Client: Which surface of the target does this minibinder cover?

Consultant: A patch of loops, a short helix and a strand on a bacterial nucleotidyltransferase family protein. All structures and effects on binding here are computational predictions, not measurements.

Client: The target sequence is: MAEPGFAPERILAVLREHGVRYVLVGGFAAVIHGSPYVTTDLDVVPERSEENLRRLSEALRAMHARVWTEREPRGIRFEHDAASLARAETWNLVTDHGRLDLAFVPAGTRGYEDLVRDARRIEVLGVEVVVASLADVVRSKEAAGREKDRLVLPVLRRLLEEGGEDRRAGGPGRTHPPMEMEIR

The 72-residue starting binder is: MTKSEEKELKQLIAVLVGIYLKRGIPDEEDVKRMDAIFNKRNPTKEDLRILLKIYHKYYVDIDFSKIEKFLQ

Co-folded model of the target and the binder:
């Protein structure tokens, strides 16, 4: 059976509606910074506080998040709350709006507090989001050392050297924030 | 196990923790055994098998088949 279609703006809207504190990272963040490599999932780094994880749990419930595995791509329903979400370093999920991956401490970073410092608040597809700097996207991808990132890293490094234009900020107030590398 | 499988295993154990936190288990020896697994940094597939054997004794109303696929 096929996974749900990918509608990142709907995932981001639900996170915003529930007041979830996060930094957008990974392939979609790279696309915002001008990467030509499309992505079919959304990667976020949530703040790991009890209050934020409670809000995150409510957001995940609203979009019917399920645990994604290679053998169960349609997802495994699970009970979750702030305490249980804190028990894993990563969550690979599938929602009504497509794949959502959570990581609390991406490679090469110290997590949300590290990433939020250079993150930028921008509008993407009509939704205000917080996106990691391009420098931070590169830093995390380099630390992760994944084979799949071999093609994208040179492109991202060149974008960073050229001043890292904010290619998809949308509307007035576009900025050129650095971004962090994708988690895992 | 691959790194991807290690991540999936840890995630599935965290799912099982969530069930336990909500439902509880009355047997102290089983809880002690489960807590030991919950706190492992590098759990194994055998650890998941042990958890599921315990869970089957107490949570007869829950279908674990999708989690059990990981062990196949």

Each round changes the template, the best design so far. Is the A14Y version a better binder?

Consultant: No, it is predicted to be poorer. Ala14, on the binder's first helix, rests against the target's Trp91. The tyrosine variant has no reliable placement, so crowding is only a guess.

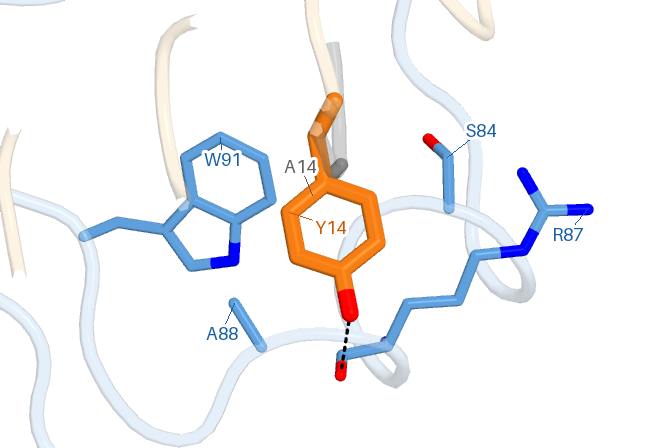
A14Y, with the old side chain gray, the new one orange, and target Ser84, Arg87, Ala88 and Trp91 blue. Here and below, any dashes link polar atoms that lie close in one sampled model; the text counts only contacts that most of the models share.

Client: Would E8Y be preferred over the template?

Consultant: No, the template is expected to bind far better. Glu8, on the first helix, touches target Thr69 and hydrogen-bonds to the backbone of Glu70. With tyrosine, the binding arrangement is uncertain, perhaps because that bond helps position the helix.

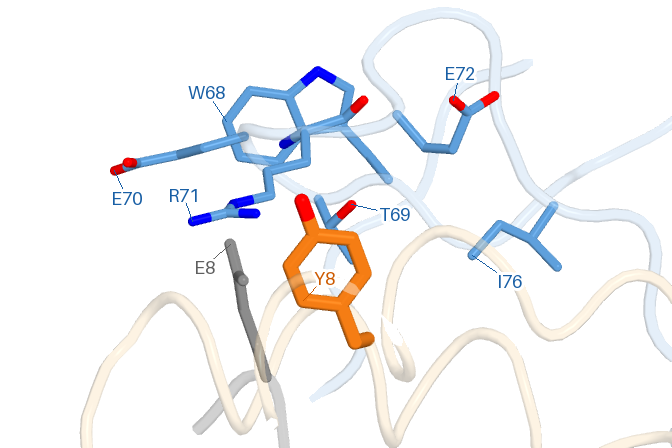
E8Y, overlaid on the earlier pose, near target Trp68, Thr69 and Glu70.

Client: After I67W, does binding go down?

Consultant: Yes, predicted binding falls sharply. Ile67, on the fourth helix, only grazes target Ile76. Tryptophan may be too bulky, but the variant cannot be placed well enough to tell.

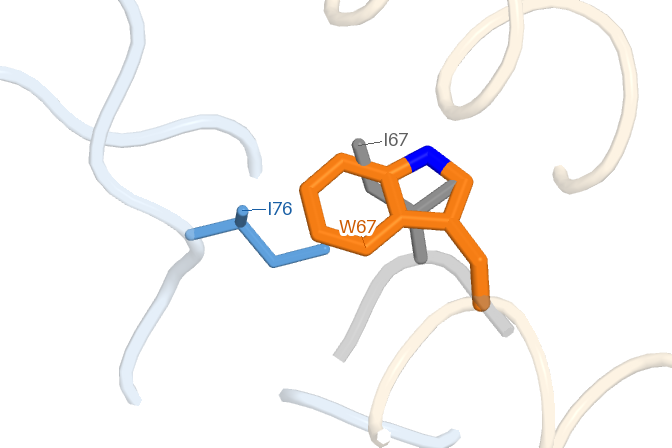
I67W beside target Ile76.

Client: Is the binder worse after A14V?

Consultant: Yes, far worse in the prediction. Alanine's fit against target Trp91 gives way to an uncertain complex. Valine branches close to the backbone and suits helices less well, which might explain why it fares worse than the larger tyrosine.

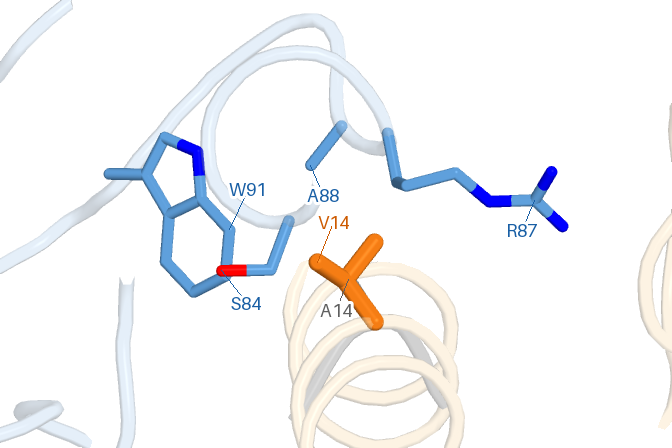
A14V, overlaid on the earlier pose, near target Arg87 and Trp91.

Client: Does V17W make a better binder?

Consultant: Yes, a far better one by prediction, and it becomes the template. Val17, on the first helix, reaches only Arg87 of the target. Tryptophan keeps that contact and adds Ala83 and Ser84, so its broad ring probably helps by covering more of the target's helix.

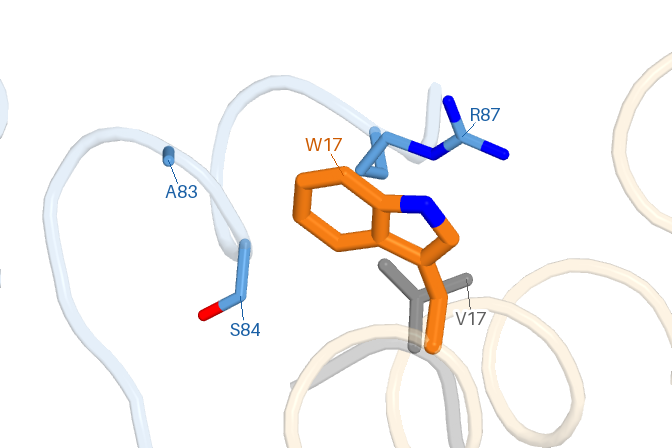
V17W with target Ala83, Ser84 and Arg87.

Client: Would K66R be preferred for engaging the target?

Consultant: No, neither version is predicted to bind better, so lysine stays. On the fourth helix, both side chains lie against target Glu72 and Ile76. Arginine trades a hydrogen bond to the backbone of Gly75 for a salt bridge with Glu72, apparently an even exchange.

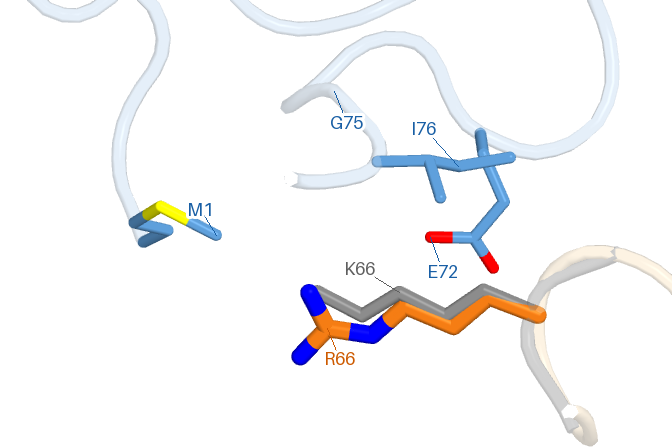
K66R with target Glu72, Gly75 and Ile76.

Client: Does binding drop with A14M?

Consultant: Yes, computed binding drops steeply. Methionine touches target Arg87 and Trp91, as alanine now does, but its neighbors rearrange. Binder Gln11 loses its hydrogen bond to the target's Trp68 backbone, while binder Val15 and Trp17 lose target Trp91 and Ala83, respectively. New contacts with target Asn92 and Val67 seem not to compensate.

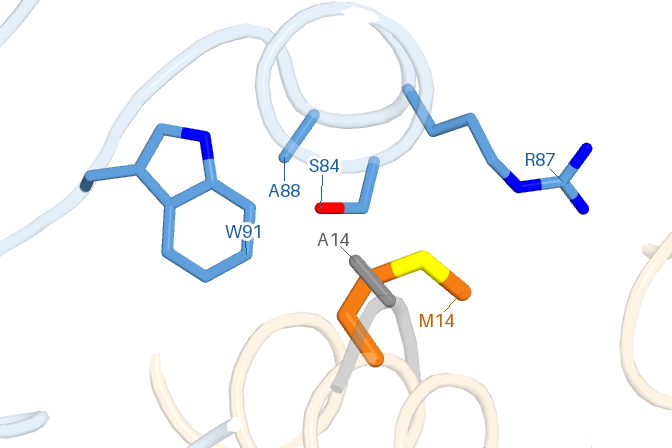
A14M with target Ser84, Arg87, Ala88 and Trp91.

Client: Is the binder worse after Q72R?

Consultant: No, it is expected to bind about the same, and the template stands. This terminal residue hydrogen-bonds to target Arg71 through its own backbone in both versions, which likely makes the side chain unimportant.

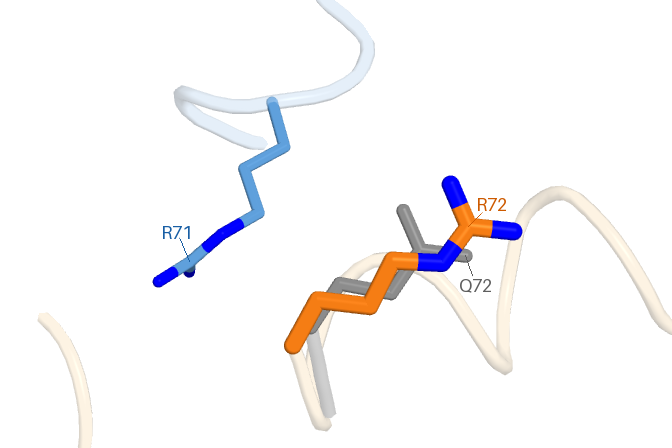
Q72R beside target Arg71.

Client: Is the V15I version better than the template?

Consultant: No, it is modelled as a poorer binder. Val15, on the first helix, nestles against target Phe78 and Trp91. Isoleucine keeps Phe78 but swaps Trp91 for Val67, and binder Gln11 loses its bond to target Trp68. Even one extra carbon appears to disturb the fit.

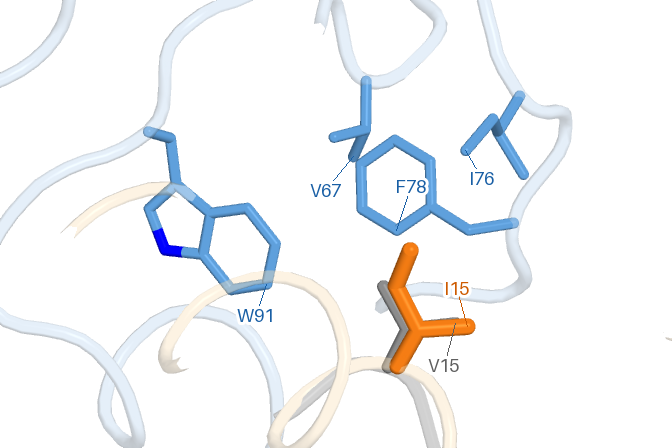
V15I with target Val67, Phe78 and Trp91.

Client: Would the S4Q variant be preferred?

Consultant: Yes, it is predicted to bind better, and the change is kept. Ser4, early in the first helix, has no consistent partner. Glutamine lies against target Glu70 and hydrogen-bonds to Asn92, so its longer reach probably extends the interface.

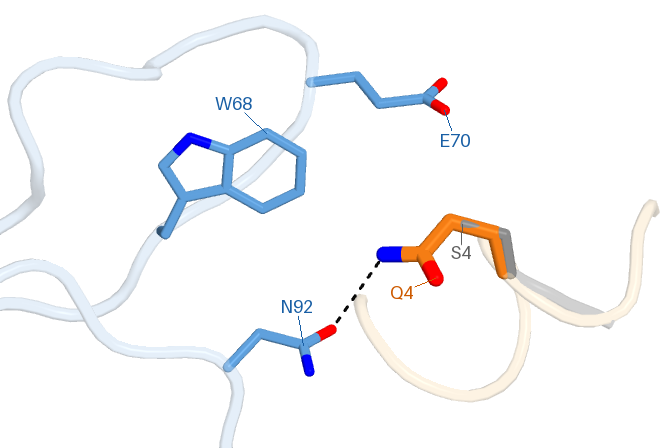
S4Q with target Trp68, Glu70 and Asn92.

Client: After E8R, does binding go down?

Consultant: Yes, predicted binding goes far down. Binder Glu8 sits near the like charge of target Glu70, and arginine makes a salt bridge there, also reaching Trp68 and Asn92. But the bond to Glu70's backbone disappears, binder Gln4 loses both its partners, and binder Gln11 trades target Val67 for Thr90. Arginine seems to displace more than it supplies.

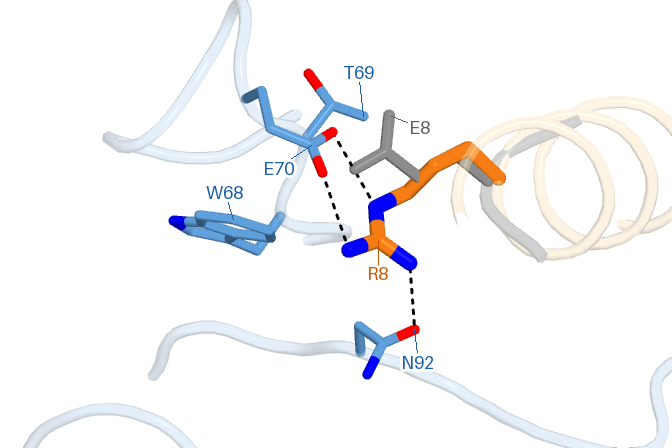
E8R with target Trp68, Thr69, Glu70 and Asn92.

Client: Does K7I leave a worse binder?

Consultant: Yes, a far worse one, as modelled. Lys7, on the first helix, only brushes target Thr90. Isoleucine settles against it, but the binder shifts and its Gln11 loses the bond to target Trp68. The new contact may pull the helix out of position.

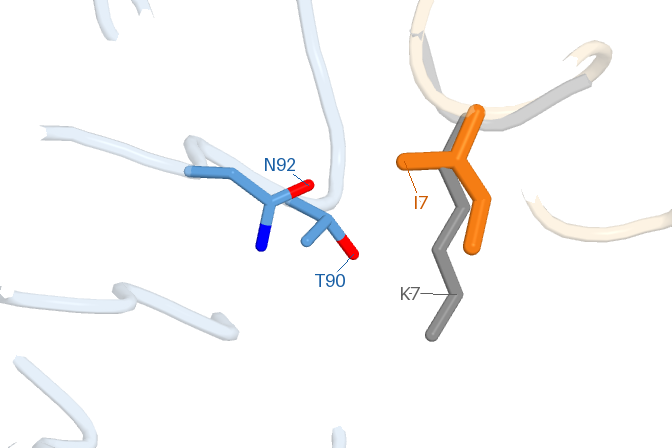
K7I with target Thr90 and Asn92.

Client: Is the L21K version a better binder?

Consultant: Yes, it is predicted to be better, and it becomes the template. Leu21, late in the first helix, hardly reaches target Asp81 and Ala83. Lysine forms a salt bridge with Asp81, and its positive charge plausibly suits this acidic spot better than a hydrocarbon does.

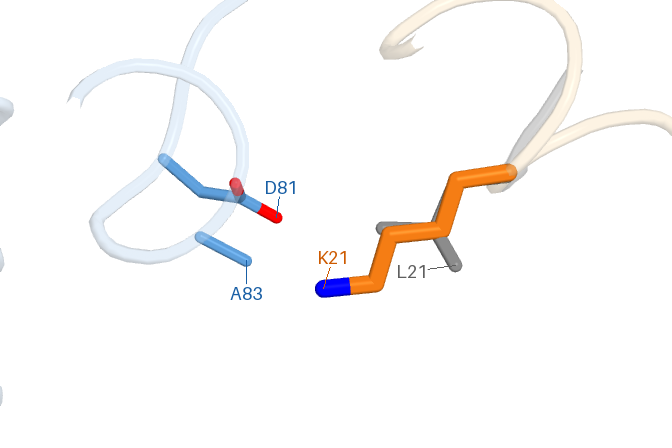
L21K with target Asp81 and Ala83.

Client: Would V15W be preferred over that template?

Consultant: No, the template's computed binding is far better. Valine fits against target Phe78 and Trp91, whereas the tryptophan variant finds no dependable position. Together with isoleucine, this suggests there is little spare room.

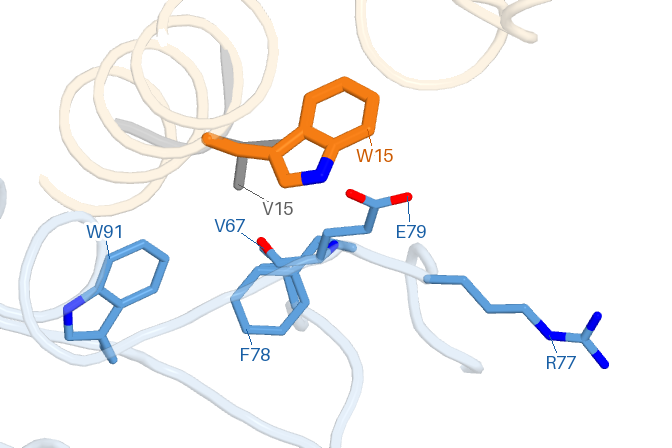
V15W, overlaid on the earlier pose, near target Val67, Phe78 and Trp91.

Client: Does binding fall with W17K?

Consultant: Yes, it is expected to fall greatly. Lysine still touches target Arg87 but gives up Ala83 and Ser84. Binder Gln4 and Ala14 also lose contact with target Glu70 and Arg87, respectively. Reduced coverage and a positive charge beside Arg87 probably both hurt.

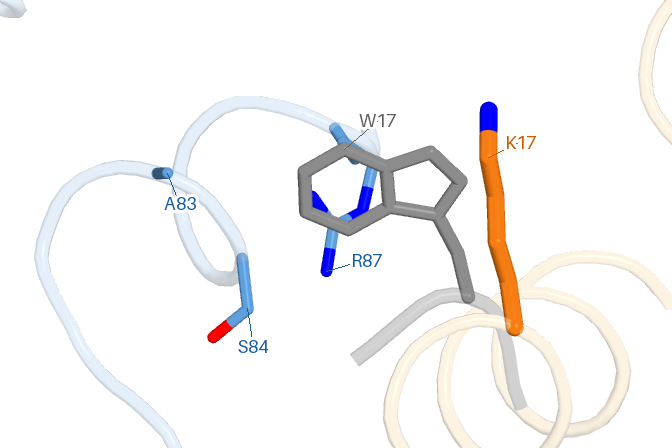
W17K with target Ala83, Ser84 and Arg87.

Client: Is the binder worse after K69R?

Consultant: No, predicted binding is about level, so lysine stays. At this fourth-helix position, both residues form a salt bridge with target Glu72 and bond through their backbone to Arg71. Arginine also leans on Arg71, with no evident benefit.

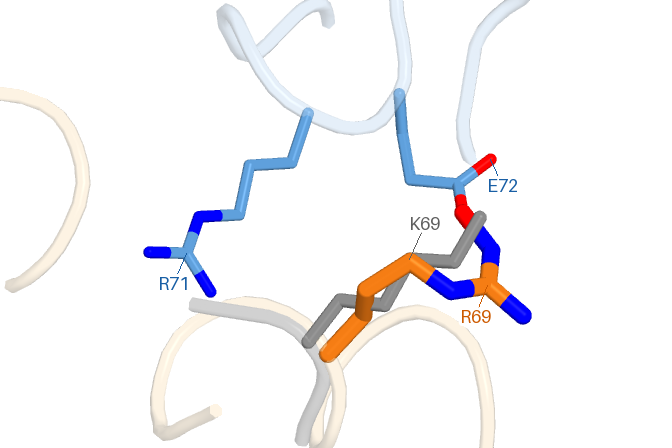
K69R with target Arg71 and Glu72.

Client: Which design comes out best overall?

Consultant: The one carrying S4Q, V17W and L21K. It is predicted to bind far better than the start, with a confidently modelled interface.

Its sequence is: MTKQEEKELKQLIAVLWGIYKKRGIPDEEDVKRMDAIFNKRNPTKEDLRILLKIYHKYYVDIDFSKIEKFLQ

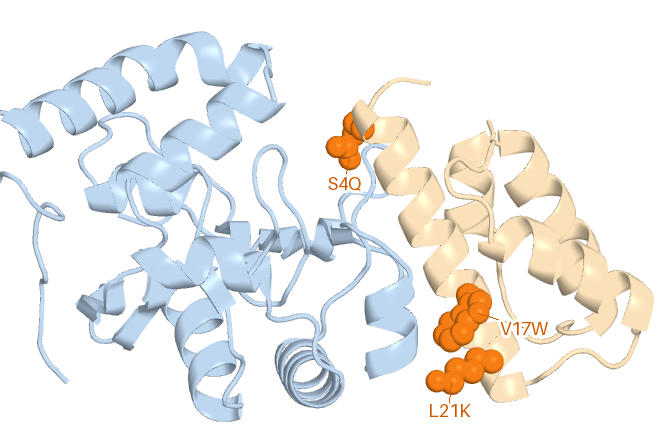
The whole final complex, with the target pale blue, the binder pale orange and side chains that differ from the start as orange spheres.

Client: What does this target want from a binder?

Consultant: The predictions favor a first helix with a compact center: alanine at 14 and valine at 15, against target Arg87, Trp91 and Phe78. Around that center, they favor a broad aromatic at 17 over the target's helix, a positive charge at 21 for target Asp81, and a long polar side chain at 4 for target Asn92.

They also favor preserving the hydrogen bonds from binder Glu8 and Gln11 to the target's backbone. Gln11 itself is never varied, but several poorer variants lose its bond to target Trp68. On the fourth helix, either lysine or arginine serves at 66 and 69, beside target Glu72.

They disfavor larger residues at 14 or 15, tryptophan at 67, lysine at 17, isoleucine at 7, and tyrosine or arginine at 8. An added salt bridge or hydrophobic contact appears worthwhile only when the surrounding interface holds together.